Q: Which surface of the target does this binder cover? The target is PhaE, a subunit of poly(3-hydroxyalkanoate) polymerase from Rhodospirillales, or possibly one domain of it, and the binder is a nanobody.

Target: MADVTLDVWQFVRLMVGMEETLSSHGGGRGSALKTLYDKWEDVWVDLDAKLVDLGKSDMDAFANLMMEQEVVLEDVSAGERALMVQELEKVLRQIKARLAKTDDPGDVEDLSFERDELTLVIRSLSKQKG

Starting binder: QVQLQESGGGLVQAGGSLRLSCAAAGRTFIIYLMGWFRQAPGKEREFVGTMIGGEASIYYADSVKGRFIISRDNAKNTVYLQMNSLKPEDTAVYYCAAVVYDPSDGKVEPYWGQGTQVTVSS

Backbone model:
């Protein structure tokens, strides 16, 4: 068991990814992924509401939150990290698919950065030991 | 520098439709938020709708929900606002906004377009 620290964007990508997976597998009640989602649901609901509110009313504060705030996920087991990695690898596959379809140099640069950043997060989660 | 340019504004009769576009010119690395705001004469700028992340979350002001649709063309970093069933109270200058991450300096900053006029006549 160890703590995991993500930036806001990494946490958003993770939680949205879990929601999409759980939605696609609607009969997956009681699954390990659902249990993990529920573990962090309160943090996610509070953060999402804050992002929506700032996005409506205060773009500077939105930007500062995205840049400066971290999300600390406490007491994360090796099994829970494996589930996080699986979800993030799905996002990574989506990024790679988009990268393969574009010829625009700006898209290539942006998507390559996202690919590389997410790869590092996945590697960090995979290497964590107790 | 990111530069946002709106287009598609104009004069339309009540009940009509318009489609606004917001194109991001220059370097647009990671877009955390793109959205639409509007300001009518003598009023404060008000929220119309935002897309946070890719297609993960789209939120609308109650006054436009069901009539306006935000969409994105990922290949061109362009966001659209399809405005249907337009009413005279929709008359305003419409602004595009984005919050963008620049990996070269690690900063996250908001950007605003210059606005496009929408006029809905009765």
């Amino acid at each position: 068991m160890a703590d995991v620290t993500l930036d806001v964007w990494q946490f958003v990508r993770l939680m949205v990814g879990m929601e999409e997976t759980l939605s696609s597998h609607g009969g997956g009640r009681g699954s390990a992924l659902k249990t993990l989602y529920d573990k962090w649901e309160d943090v996610w609901v509070d953060l999402d509401a804050k992002l929506v509110d700032l996005g409506k009313s205060d773009m500077d504060a939105f930007a500062n939150l995205m840049m400066e705030q971290e999300v600390v996920l406490e007491d994360v087991s090796a099994g829970e990290r494996a589930l996080m990695v699986q979800e993030l690898e799905k996002v990574l596959r989506q990024i790679k698919a988009r990268l393969a379809k574009t010829d625009d140099p700006g898209d290539v640069e942006d998507l390559s950065f996202e690919r590389d950043e997410l790869t590092l997060v996945i590697r960090s989660l995979s290497k964590q030991k107790g | 520098q990111v530069q946002l340019q709106e287009s598609g504004g104009g004069l339309v009769q009540a009940g009509g439709s318009l489609r606004l576009s917001c194109a991001a010119a220059g370097r647009t690395f990671i877009i955390y938020l793109m959205g639409w705001f509007r300001q009518a004469p003598g009023k404060e700028r008000e929220f119309v709708g935002t897309m946070i992340g890719g297609e993960a979350s789209i939120y609308y002001a109650d006054s436009v929900k069901g009539r306006f649709i935000i969409s994105r063309d990922n290949a061109k970093n362009t966001v659209y606002l399809q405005m249907n069933s337009l009413k005279p109270e929709d008359t305003a200058v419409y602004y595009c906004a984005a919050v963008v991450y620049d990996p070269s300096d690690g900063k996250v900053e908001p950007y605003w377009g210059q606005g496009t006029q929408v006029t809905v006549s009765s």

A: It covers a helical surface, with hydrophobic target residues such as W9, M59, F62 and M66 alongside an acidic stretch carrying E109, D110 and E114. Every structure and outcome here is a computed prediction, with no assay behind it. Numbering runs sequentially along each chain, without an antibody scheme.

Q: The first trial makes T28G and I30R in CDR1 and V108T in CDR3. Would you expect that to destabilise the complex?

A: No, the complex is likely stabilised, and this becomes the parent sequence. Binder I30 lies against target W9, F113 and E114. Arginine keeps the aromatic contacts and forms salt bridges with target E114 and E117, despite the nearby positive R13. Binder T28 only grazes target D110, whereas G28 and its neighbour F29 hydrogen-bond to it through their backbones. Binder T108, like valine, rests on target A63 and M67, while binder R27 loses its salt bridge to target E109. The new polar contacts plausibly help, but no substitution can take sole credit.

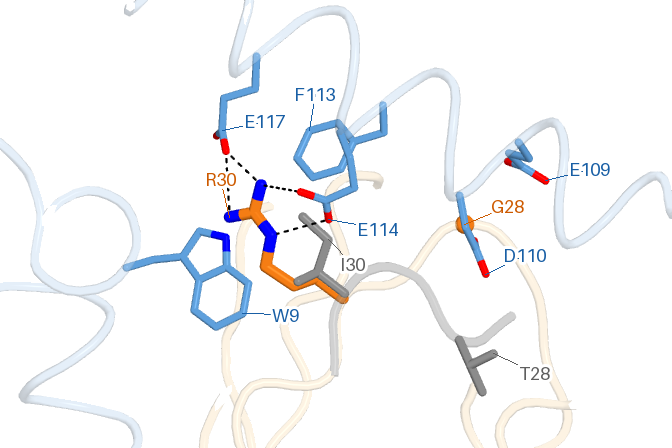
Binder I30R and T28G are shown near target W9, D110, F113, E114 and E117, with old side chains gray, new ones orange and target residues blue. Here and below, any dashes link polar atoms that lie close in one sampled model; the text counts only contacts that most of the models share.

Q: Would R27E and Y32H in CDR1, with P103T in CDR3, loosen the binder's hold?

A: Yes, the predicted hold is far looser, and no reliable binding arrangement emerges. In the parent, binder R27 meets target E109, Y32 meets target W9, F62 and M66, and P103 meets target F113. Glutamate could repel the acidic stretch, and histidine offers less hydrophobic surface, but their effects cannot be separated.

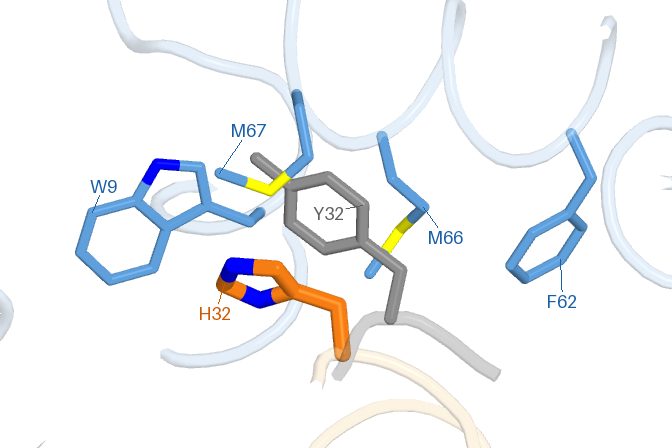
Binder Y32H is shown with target W9, F62, M66 and M67.

Q: Do Y32V, Y59L in CDR2, and T108M undermine what the parent sequence does well?

A: Yes, severely, according to the prediction, which cannot place the binder with confidence. Valine removes the ring at binder position 32. Leucine cannot reproduce binder Y59's hydrogen bond to target D48, and methionine adds bulk where binder T108 meets target A63 and M67. Any of these might contribute.

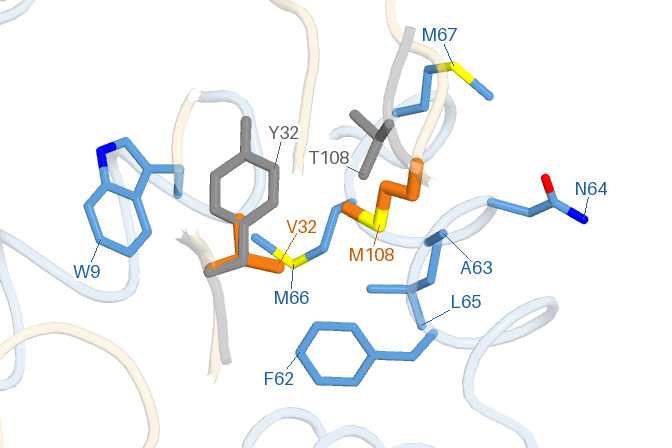
Binder Y32V and T108M, overlaid on the parent's pose, are shown near target W9, F62, A63, M66 and M67.

Q: Would Y101F and E109M, both in the binder's CDR3, destabilise the complex?

A: Yes, it is likely destabilised, so the parent stays. Binder F101 keeps tyrosine's contact with target F113 and adds M67, while binder residue 109 just brushes target A63 either way. Binder R27 even regains its salt bridge. These contacts do not explain the decline.

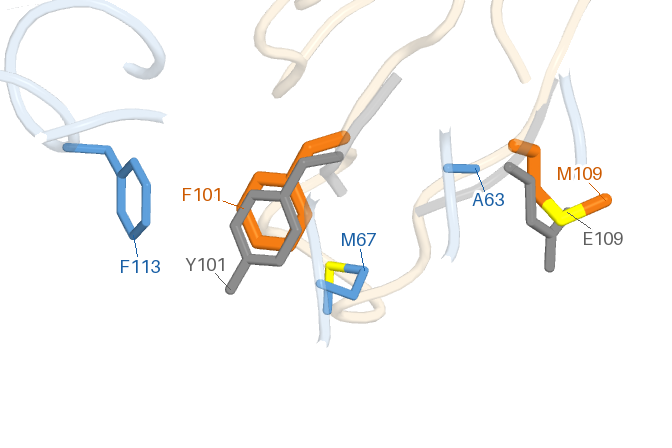
Binder Y101F and E109M are shown with target A63, M67 and F113.

Q: Would R30Y, I52V in CDR2, and Y101L loosen the hold?

A: Yes, the modelled hold loosens greatly, leaving the binder's position uncertain. Tyrosine cannot supply binder R30's salt bridges to target E114 and E117. Binder I52, against target L51, V52 and F62, becomes smaller, and binder Y101 loses its ring beside target F113. The missing charge is a plausible cause, though it is not isolated.

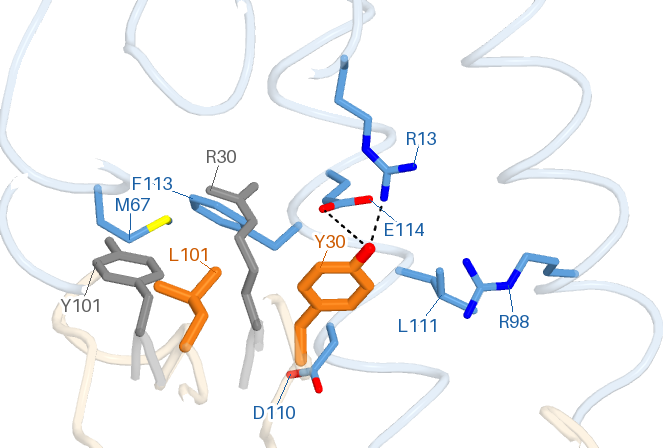
Binder R30Y and Y101L are shown near target R13, M67, F113 and E114.

Q: Do R27K, L33I in CDR1, and I52K undermine the parent's fit?

A: Yes, the predicted fit is much worse, with no dependable docking. Binder residue 27 stays positive, but isoleucine changes the branching where binder L33 meets target G55 and F62. Lysine at binder position 52 brings a charge towards hydrophobic target L51, V52 and F62, which could be costly.

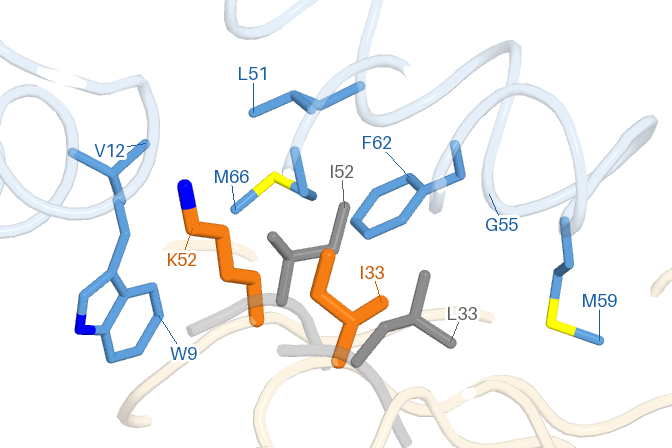
Binder L33I and I52K, laid over the parent's pose, are shown near target L51, G55, M59 and F62.

Q: Would E55T in CDR2, together with P103Y, destabilise the complex?

A: No, it is likely more stable, and both substitutions enter the parent sequence. Binder E55 sits near the like-charged target E20. Threonine removes that pairing and lightly touches target V12, V16, W44 and D48. Binder Y103 keeps proline's contact with target F113, lies against D110, and hydrogen-bonds to E114 and the D110 backbone. Binder R27 recovers its salt bridge, although binder R30 and F37 lose contact with target F113 and K56, respectively. Less repulsion and new hydrogen bonds may both help.

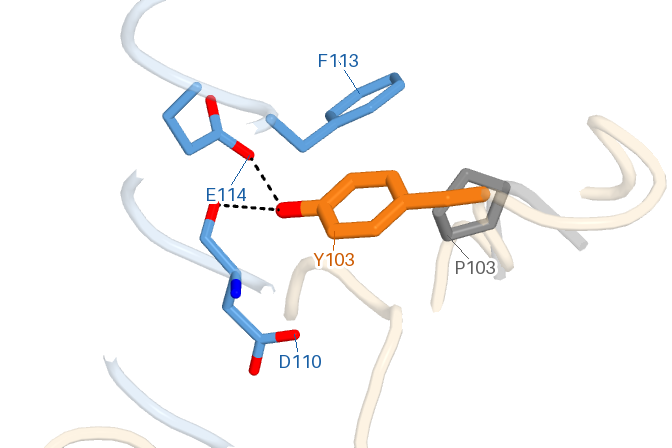
Binder P103Y is shown with target D110, F113 and E114.

Q: Would Y111R in CDR3 loosen the hold?

A: No, the predicted hold is about the same, and the parent is kept. Binder Y111 only skims target M59, and arginine finds no lasting partner, so this position probably contributes little.

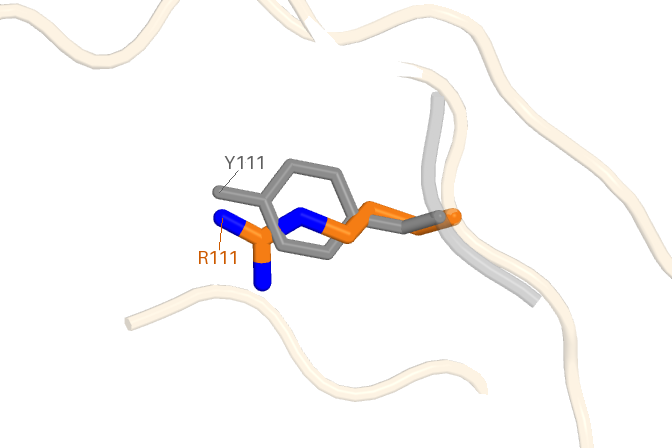
Binder Y111R is shown, with no target residue close enough to draw.

Q: Does Y32L alone undermine the parent's fit?

A: Yes, the computed fit is worse. Leucine at binder position 32 still touches target W9 and M66, as tyrosine does. With the partners unchanged, one inference is that a broad aromatic ring suits them better than an aliphatic side chain.

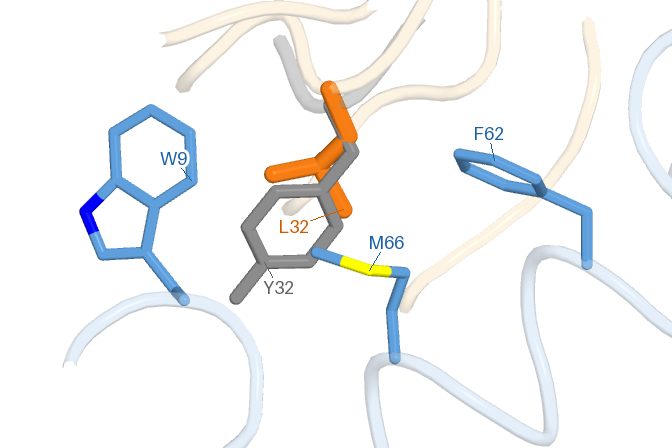
Binder Y32L is shown with target W9, F62 and M66.

Q: Would R27K by itself destabilise the complex?

A: No, stability likely stays about the same, and the parent keeps arginine. Binder R27 touches target G106 and forms a salt bridge with target E109. Lysine retains only G106, and binder F29 loses its backbone hydrogen bond to target D110. Those two interactions appear dispensable here.

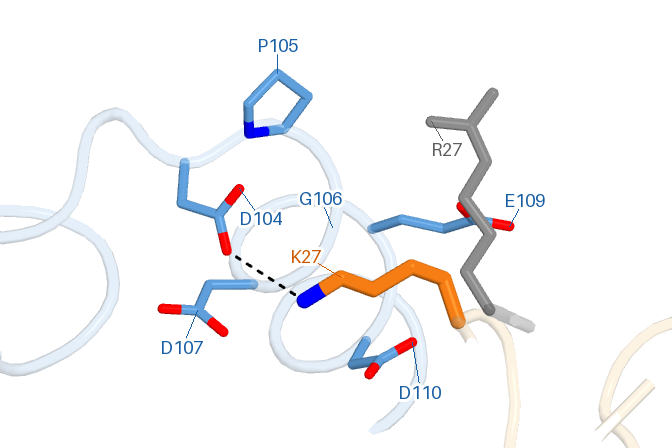
Binder R27K is shown near target G106, E109 and D110.

Q: Would G54L in CDR2 loosen the hold?

A: No, the expected hold hardly changes, so glycine stays. Binder G54 makes only glancing contact, while leucine settles against target W9 and V12, and binder L33 picks up target M59. However, binder F29, I52 and A97 lose contacts with target D110, F62 and M59, respectively. Gains and losses may cancel.

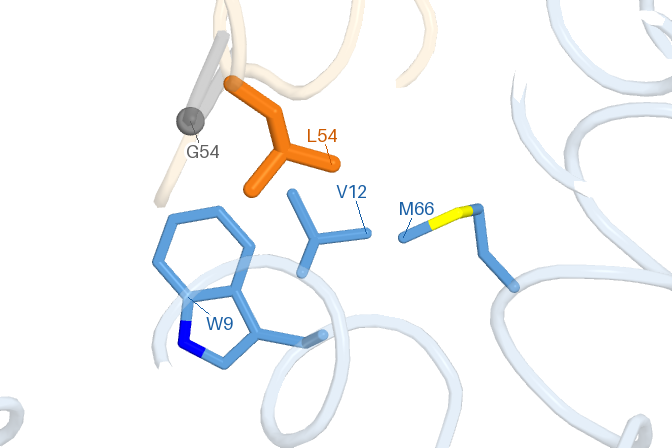
Binder G54L is shown with target W9, V12 and M66.

Q: Do G28D, Y59F and Y103N undermine what the parent does well?

A: Yes, badly: the prediction offers no trustworthy binding geometry. Aspartate brings negative charge where binder G28 hydrogen-bonds to target D110. Phenylalanine drops the hydroxyl of binder Y59, beside target V52, and asparagine removes binder Y103's ring from target D110 and F113. Repulsion and lost packing are both plausible causes.

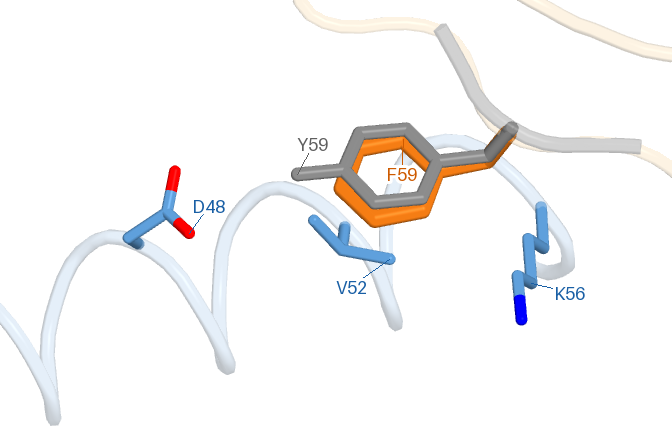
Binder Y59F, superimposed on the parent's pose, is shown with target D48, V52 and K56.

Q: Would Y32L, L33S and Y103N destabilise the complex?

A: Yes, it is likely far less stable, and no convincing pose is found. Y32L is already unfavorable alone. Serine also takes away binder L33's hydrophobic surface against target G55 and F62, while asparagine is probably too short to reproduce binder Y103's contacts. Their shares are unknown.

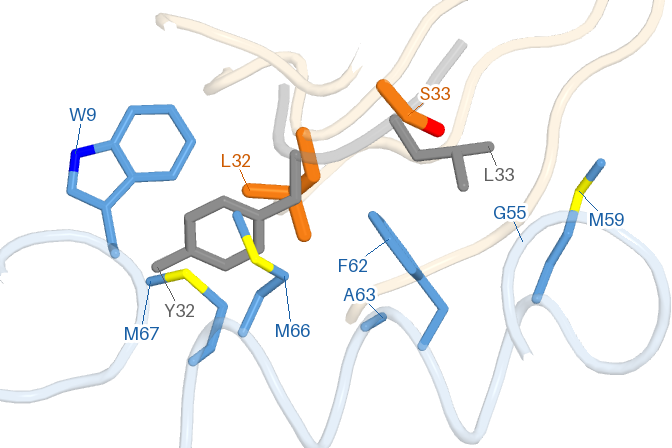
Binder Y32L and L33S are shown near target W9, G55, M59, F62 and M66.

Q: Would Y32I loosen the hold?

A: Yes, the predicted hold is much weaker. Binder I32 keeps tyrosine's partners, target W9 and M66, and adds F62, but binder R30 loses its salt bridge to target E114, and binder Y103 its hydrogen bond to the same residue. This suggests that Y32 helps position the loops, consistent with every variant that replaces it faring worse.

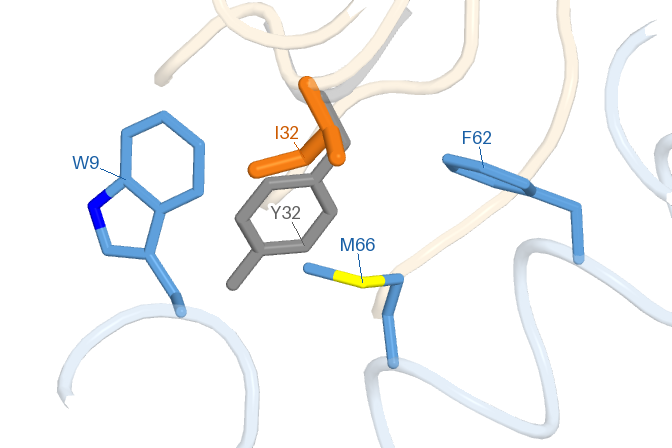
Binder Y32I is shown with target W9, F62 and M66.

Q: Does I52N undermine the parent's fit?

A: No, it is predicted to build on it, and the substitution is carried forward. Binder I52 sits against target L51, V52 and F62, whereas asparagine only grazes L51 and F62. Binder Y103 also stops packing against target D110. The contacts do not explain the gain, but close hydrophobic packing at binder position 52 appears unnecessary.

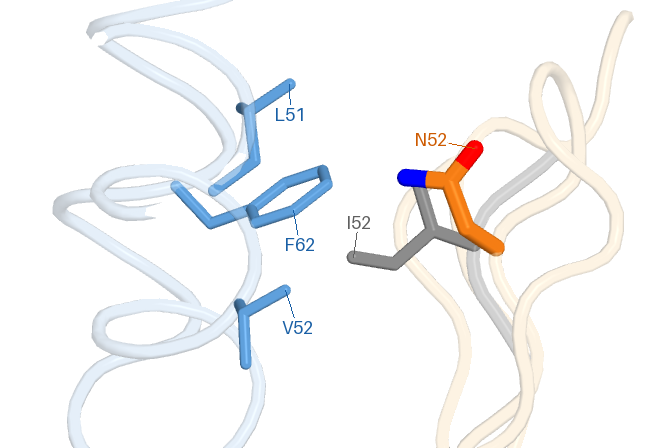
Binder I52N is shown with target L51, V52 and F62.

Q: Which design comes out best overall?

A: The one carrying T28G, I30R, I52N, E55T, P103Y and V108T. It is predicted to be far better than the start, with a confidently modelled interface.

Final binder: QVQLQESGGGLVQAGGSLRLSCAAAGRGFRIYLMGWFRQAPGKEREFVGTMNGGTASIYYADSVKGRFIISRDNAKNTVYLQMNSLKPEDTAVYYCAAVVYDYSDGKTEPYWGQGTQVTVSS

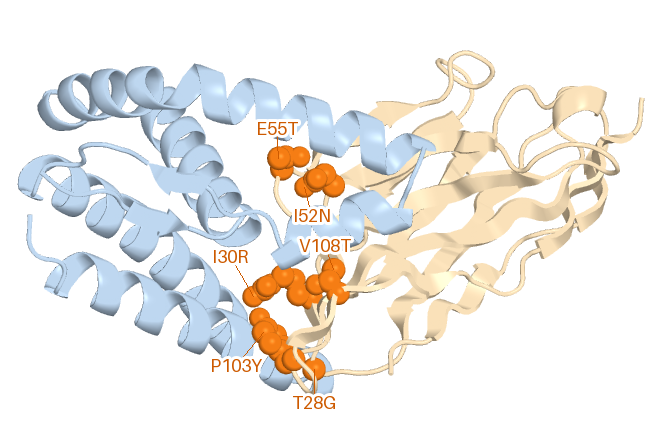
The final complex is shown with the target pale blue, the binder pale orange, and side chains that differ from the start as orange spheres.

Q: What does this target want from a binder?

A: The predictions favor hydrophobic cover for its nonpolar surface and complementary polar groups for its acidic stretch. Binder Y32 lies against target W9 and M66, and has the clearest individual support. Binder L33, F37, V99, P110 and W112 gather around target M59, with L33 and V99 also reaching F62, though none is varied alone.

At the acidic stretch, the favored design has a positive side chain, binder R30, pairing with target E114 and E117. Binder Y103 offers a ring to target F113 and a hydrogen bond to E114, while the backbones of binder G28 and F29 engage target D110. In CDR2, small neutral polar residues, N52 and T55, are favored, and binder positions 27, 54 and 111 tolerate the single substitutions tried.

The predictions argue against aliphatic replacements for binder Y32. Less certainly, because the evidence comes from combined substitutions, they discourage negative charge facing the target's acidic residues, lysine at binder position 52, and giving up binder L33, R30 or Y103.